The binder, a nanobody, covers a largely helical surface on the J domain of chicken DnaJ homolog subfamily C member 3, where hydrophobic side chains lie among charged ones. All structures and binding effects described here are computed, and none has been measured.

Target sequence: DYYKILGVKRNARKQEIIKAYRKLASQWHPDNFQSEEEKKKAEKKFIDIAAAKEVLTDPEMRRKFDAGE

Starting nanobody sequence: EVQLVESGGGLVQPGGSLRLSCAASGRTFDLDVMGWYRQAPGKGRELVAGIDTLIDYTGYADSVKGRFTISRDNAKNTLYLQMNSLRPEDTAVYYCAFASSILLFFRHGKAHYWGQGTLVTVSS

Predicted structure:
Amino acid sequence: DYYKILGVKRNARKQEIIKAYRKLASQWHPDNFQSEEEKKKAEKKFIDIAAAKEVLTDPEMRRKFDAGE
Amino acid sequence: EVQLVESGGGLVQPGGSLRLSCAASGRTFDLDVMGWYRQAPGKGRELVAGIDTLIDYTGYADSVKGRFTISRDNAKNTLYLQMNSLRPEDTAVYYCAFASSILLFFRHGKAHYWGQGTLVTVSS
């Protein structure tokens, strides 16, 4: 659930989604971590965060996601 | 529609420097990821450098770290690649790109818009 990944409501506007992305992506960017294990865990979270932003900020992709497609 | 025009390529001797420019025209809002790929003759296209402006992230391929610097002029909507200490292995066609997806750009070499490419030849 992309909305839960970003911590935003389902009616969130694009600017709210981008704001959540900036905060979470900056927090979980693998470059902020030292050990390879921590980098790998952060990368997994970062991938989910980036995917959520991409889907929810594109009107067509968001429509398809919301419709269960 | 966004159009990307690269310039600054050419022939240079090893150890030399070049600065590539990529002028973007049209509406580039939502294209927060931008960068450079290159393709050497007979080889696949590879990442050189990229920026995600939403999170102030800059990434480089290991082969160019410390020699190349990517930068951007927001007022001119222009992306730059400063290439120092050039080697024959840097010979390639360099393509600029603008995109909205950090994952598609950095991991999969995909972008919404690509330039036509500018040739850089490093030869003695």

Numbering is sequential along each chain, not by an antibody scheme. Substitutions are always in the binder, and each design is built on and compared with the reference, the best sequence so far.

Design 1 changes D to E at position 52 and Y to V at position 57 in CDR2, and L to Y at position 103 in CDR3. The original residues respectively hydrogen-bond to target Y21, rest on target H29, and cover target I47 and A50. The variant's predicted grip is looser than before. It cannot be placed reliably on the target, so the cause is unresolved, and the starting sequence remains the reference.

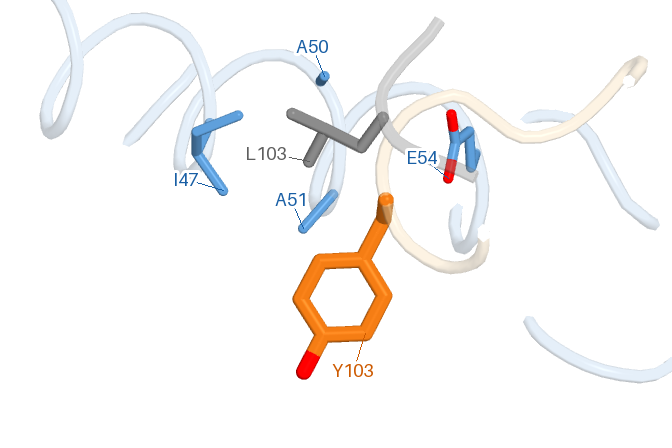
L to Y at position 103 near target I47, A50, A51 and E54, with the old side chain gray, the new one orange and target residues blue. These views use one predicted model apiece and draw its polar contacts as dashes; only those that persist from model to model count as bonds in the text.

Design 2 changes I to A at position 55, which lies against target Y21, A25 and F46, and Y to N at position 57, beside target H29. In silico, the pair should lower affinity. The binding mode is uncertain, but both replacements are smaller and may give up hydrophobic contact.

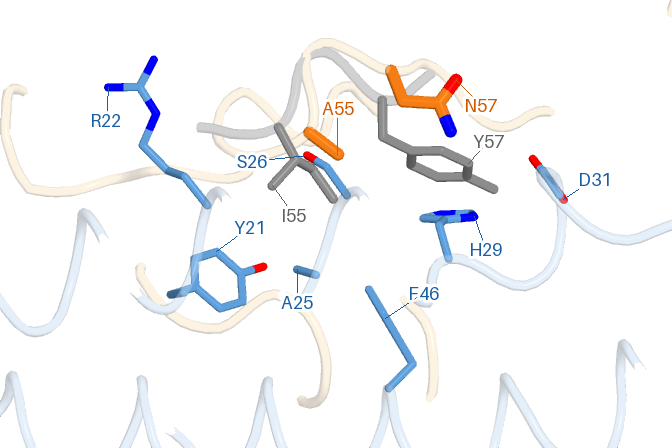
I to A at position 55 and Y to N at position 57, overlaid on the reference pose near target Y21, A25, H29 and F46.

Design 3 changes L to H at position 31 and D to Y at position 32 in CDR1, and H to F at position 112 in CDR3. Only binder D32 reaches the target, grazing K53. For binding, the set is predicted to be harmful. No dependable complex emerges to explain why.

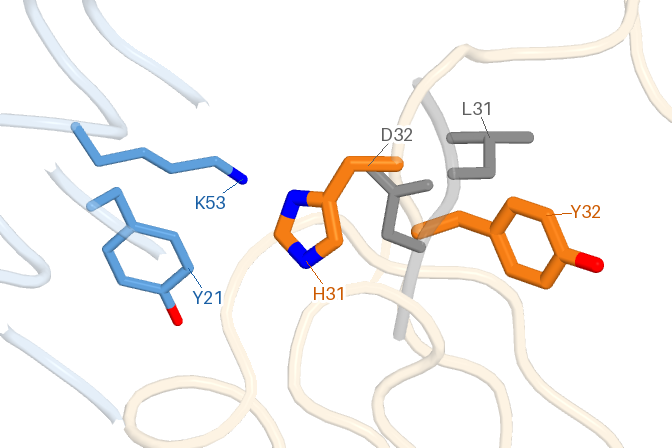
L to H at position 31 and D to Y at position 32, overlaid on the reference pose near target Y21 and K53.

Design 4 changes D to I at position 52, the partner of target Y21, and Y to K at position 57, which contacts target H29. The modelled hold on the target weakens. The geometry is unsettled, though isoleucine's side chain cannot make the aspartate's hydrogen bond, which may contribute.

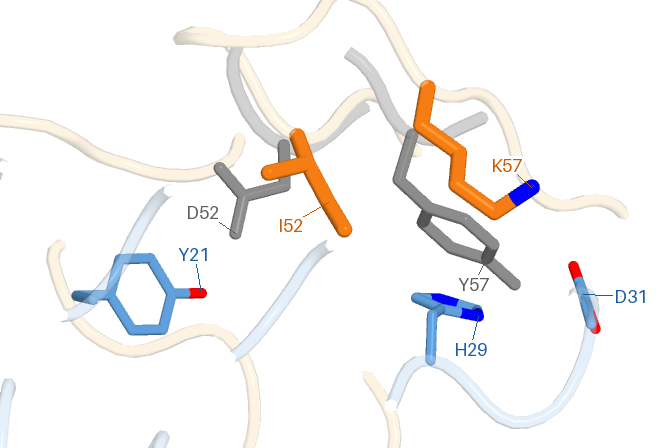
D to I at position 52 and Y to K at position 57, overlaid on the reference pose near target Y21, H29 and D31.

Design 5 changes L to Q at position 54, S to H at position 101 and I to Y at position 102. The leucine touches target I18 and Y21 and makes a backbone hydrogen bond to target R22, the serine hydrogen-bonds to target E54, and the isoleucine meets target F46. Computed affinity falls. With no trustworthy pose, added polarity at 54 and added bulk in CDR3 remain only possible causes.

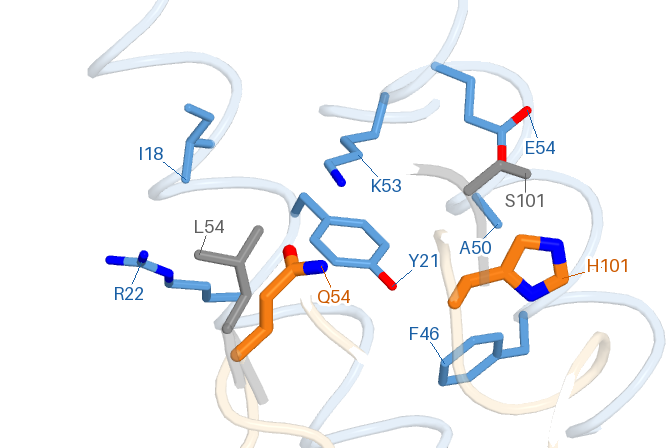
L to Q at position 54 and S to H at position 101 near target I18, Y21, R22 and E54.

Design 6 changes F to L at position 106 and K to R at position 110, CDR3 sites with no persistent target contact. The predicted effect on binding is unfavorable. The nanobody's placement is ambiguous, and the contacts offer no explanation.

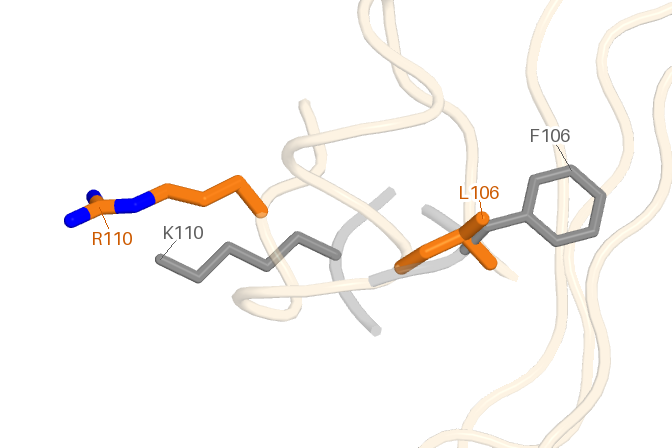
F to L at position 106 and K to R at position 110, with no target residue close enough to draw.

Design 7 changes D to Y at position 32, I to F at position 55 and S to A at position 101. The old residues respectively graze target K53, cover target Y21, A25 and F46, and hydrogen-bond to target E54. The predicted grip is far looser. No clear pose results, but alanine lacks serine's hydroxyl, and phenylalanine may crowd the helical surface.

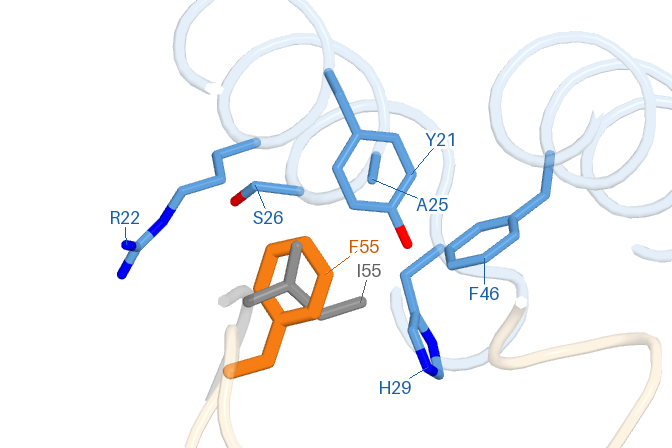
I to F at position 55 near target Y21, A25 and F46.

Design 8 changes D to S at position 56 in CDR2 and F to L at position 105 in CDR3, neither in steady contact with the target. In silico, affinity should drop. The complex is poorly defined, and no direct contact accounts for the loss.

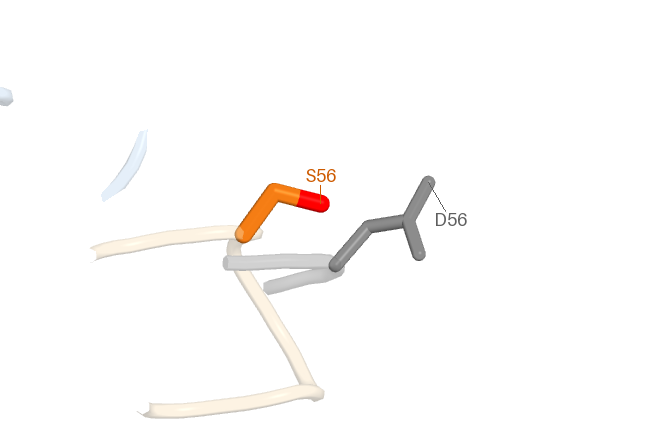
D to S at position 56, with no target residue in drawing range.

Design 9 changes Y to F at position 57, against target H29, and L to Y at position 104, which brushes target E54. The pair is computed to impair binding. Without a reliable structure, the missing hydroxyl at 57 cannot be separated from the larger side chain at 104.

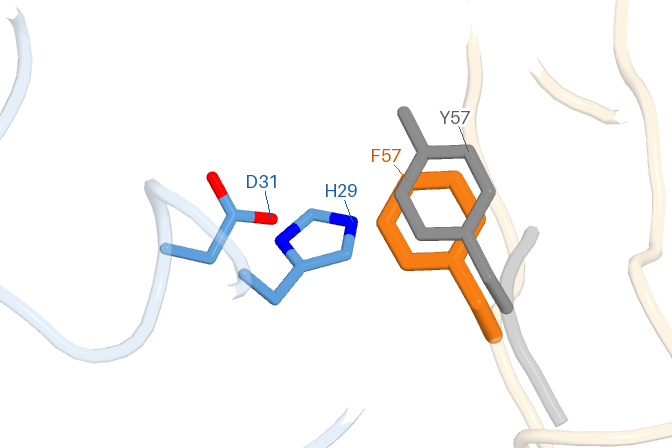
Y to F at position 57 near target H29 and D31.

Design 10 changes S to Q at position 100, which makes a backbone hydrogen bond to target K53, and R to V at position 107, which forms a salt bridge with target E43 and lies on target I47. The modelled grip loosens. The pose is doubtful, although valine's lack of charge and reach may matter.

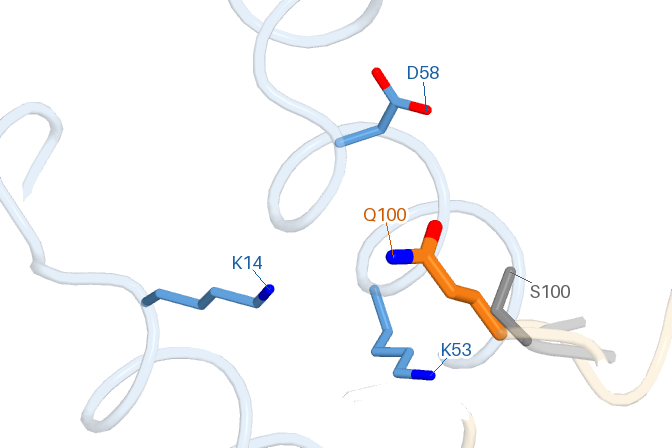
S to Q at position 100 near target K14, K53 and D58.

Design 11 changes L to F at position 31, D to S at position 56 and H to L at position 108. None of these residues consistently touches the target. Affinity is expected to decline. The model settles on no convincing arrangement, leaving the result unexplained and the starting sequence still the reference.

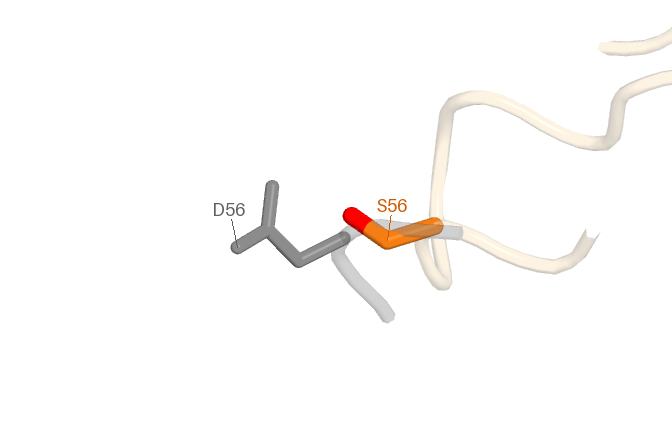
D to S at position 56, with no target residue near enough to show.

Design 12 changes D to Y at position 32, at the edge of target K53, and Y to H at position 57, on target H29. For binding, the pair is predicted to be highly beneficial, and it becomes the reference. Binder Y32 lies against target I18, while binder H57 keeps the contact with target H29 and hydrogen-bonds to both it and target D31. Binder I55 leaves target Y21 and now sits on R22 and A25, and binder I102 moves from target F46 to Y21.

The compact imidazole, able to donate and accept hydrogen bonds, plausibly suits this polar site, while tyrosine offers a broad surface to target I18. Neither substitution is tested alone, and Y32 also occurs in the weaker designs 3 and 7, so the gain belongs to the pair.

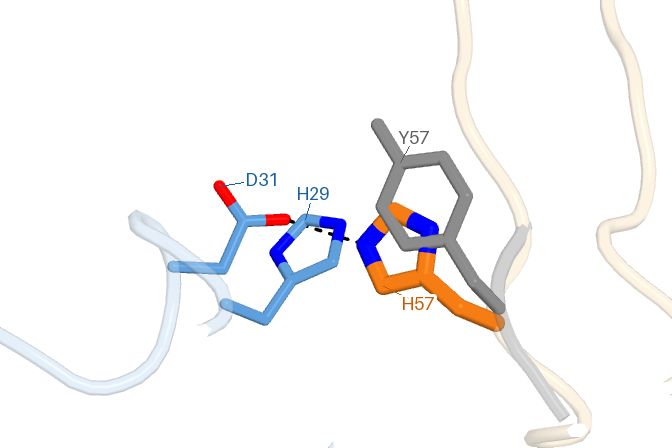
Y to H at position 57 near target H29 and D31.

Design 13 changes D to T at position 30, I to T at position 55 and I to L at position 102. The aspartate forms a salt bridge with target K14, and the isoleucines contact target R22 and A25, and target Y21, respectively. The predicted grip is much looser. No credible pose is found, but losing a charge pair and hydrophobic surface together could be costly.

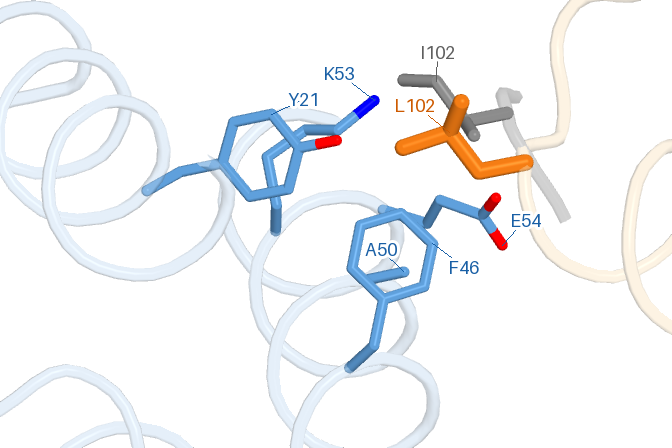
I to L at position 102 near target Y21, F46 and A50.

Design 14 changes F to S at position 29, L to I at position 104 and H to R at position 108. Of these, only the leucine reaches the target, lightly touching E54. In silico, the set should raise affinity, and it is carried forward as the reference. Binder I104 settles against target E54 and binder R108 forms a salt bridge with it, while binder S29 makes no lasting contact. Binder Y32 also gains target K53, and binder I102 gains target F46 and A50. Arginine's length and dependable positive charge probably suit the glutamate, although the individual contributions are not isolated.

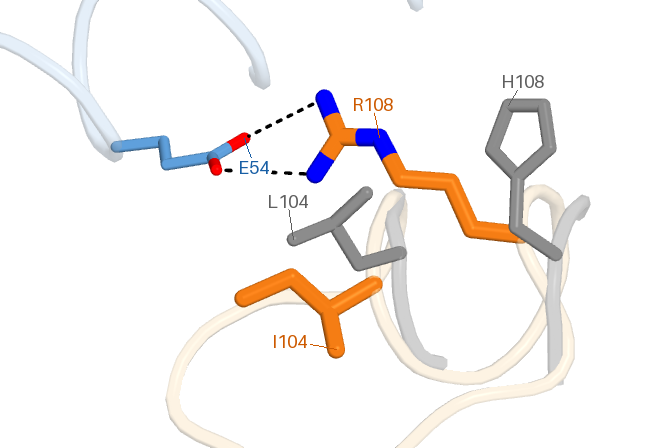
L to I at position 104 and H to R at position 108 near target E54.

Design 15 changes D to E at position 52, S to N at position 101 and R to S at position 107. The first two hydrogen-bond to target Y21 and E54, respectively, and the arginine now rests on target I47. The predicted harm to binding is large. Binder E52 keeps its hydrogen bond, N101 touches target E54 without one, and S107 falls out of contact. Binder Y32 loses target I18 and K53, and binder I102 loses target A50, suggesting a disturbance across the interface.

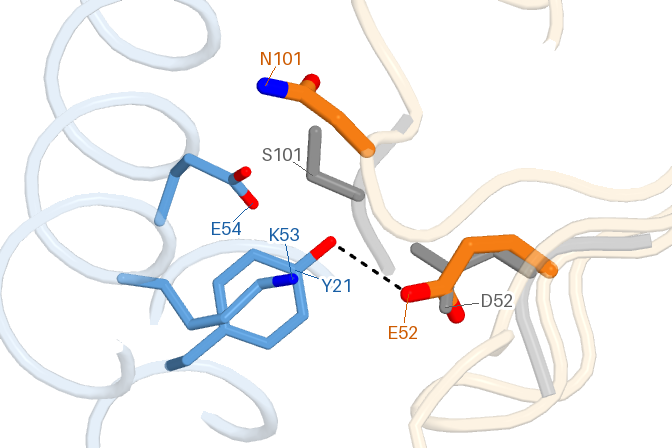
S to N at position 101 and D to E at position 52 near target Y21, K53 and E54.

Design 16 changes I to M at position 55, L to R at position 103 and R to H at position 108. The old residues respectively contact target R22 and A25, cover target A50 and A51, and pair with target E54. The modelled hold is far weaker. The placement is unreliable, but putting a charge over alanines and giving up the salt bridge are plausible costs.

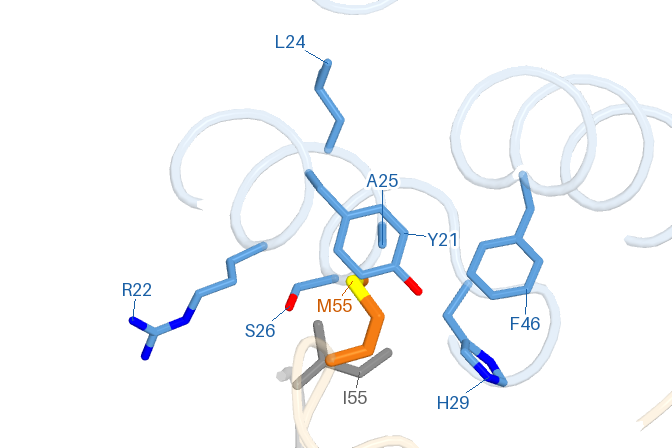
I to M at position 55, overlaid on the reference pose near target Y21, R22 and A25.

Design 17 changes L to V at position 54, which spans target I18, Y21 and R22, and I to R at position 102, which lies on target F46 and A50. Computed affinity falls sharply. No well-defined complex is obtained; valine may be too short, and arginine ill suited to a nonpolar patch.

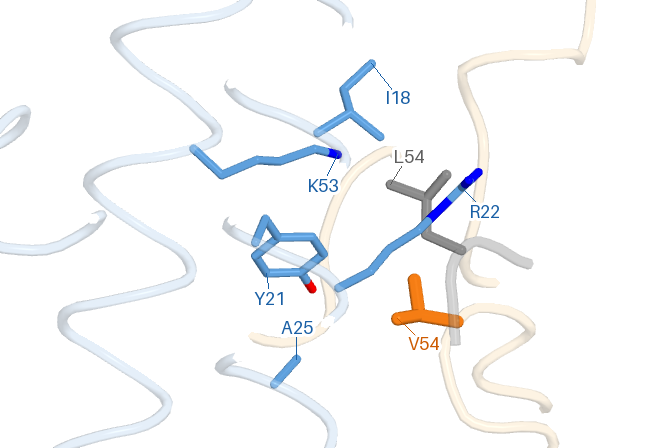
L to V at position 54 near target I18, Y21 and R22.

Design 18 changes D to E at position 52, bonded to target Y21, and S to Y at position 100, with its backbone hydrogen bond to target K53. The pair is predicted to be strongly detrimental. Binder E52 keeps its bond and also presses against target Y21, but binder Y100 only skims target K53. Binder Y32 loses target I18 and K53, as in design 15, and binder I104 loses target E54. The longer glutamate shared by both designs may shift the binder, though it is never tested alone.

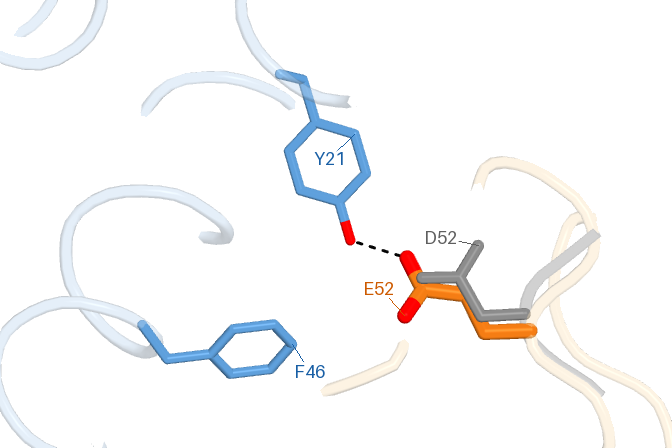
D to E at position 52 near target Y21 and F46.

The best overall is design 14, which carries S29, Y32, H57, I104 and R108. It is predicted to bind far better than the starting nanobody, with a confidently modelled interface.

Final nanobody sequence: EVQLVESGGGLVQPGGSLRLSCAASGRTSDLYVMGWYRQAPGKGRELVAGIDTLIDHTGYADSVKGRFTISRDNAKNTLYLQMNSLRPEDTAVYYCAFASSILIFFRRGKAHYWGQGTLVTVSS

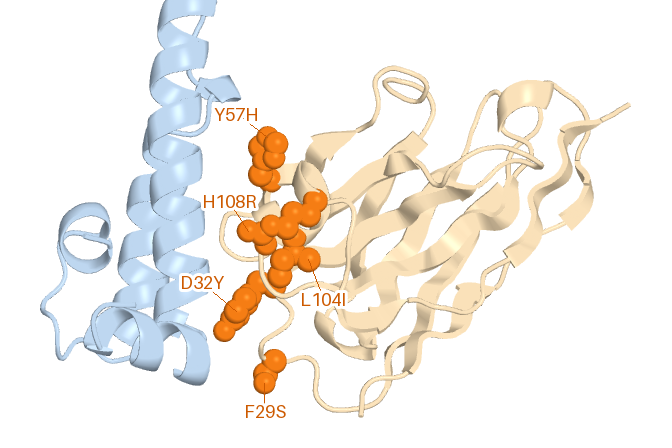
The final complex, with the target pale blue, the binder pale orange and side chains that differ from the start as orange spheres.

For this target, the predictions favor a hydrophobic center with matched polar partners around it. Aliphatic binder residues supply the center: L54 on target I18, Y21 and R22, I55 on target R22 and A25, I102 on target F46 and A50, and L103 on target A50 and A51. An aromatic at binder position 32 spans target I18 and K53, and binder R107 covers target I47. Among the polar contacts, binder D30 pairs with target K14, D52 with target Y21, and H57 with target H29 and D31. Small serines at 100 and 101 hydrogen-bond to target K53 and E54, with binder I104 and a positive charge at 108 also engaging that glutamate.

The predictions disfavor combinations that put charged or polar side chains into the hydrophobic center, lengthen position 52, enlarge the serines or remove salt bridges. Even substitutions away from the interface can lower predicted affinity. Because every design changes several residues, these preferences are better supported in combination than position by position.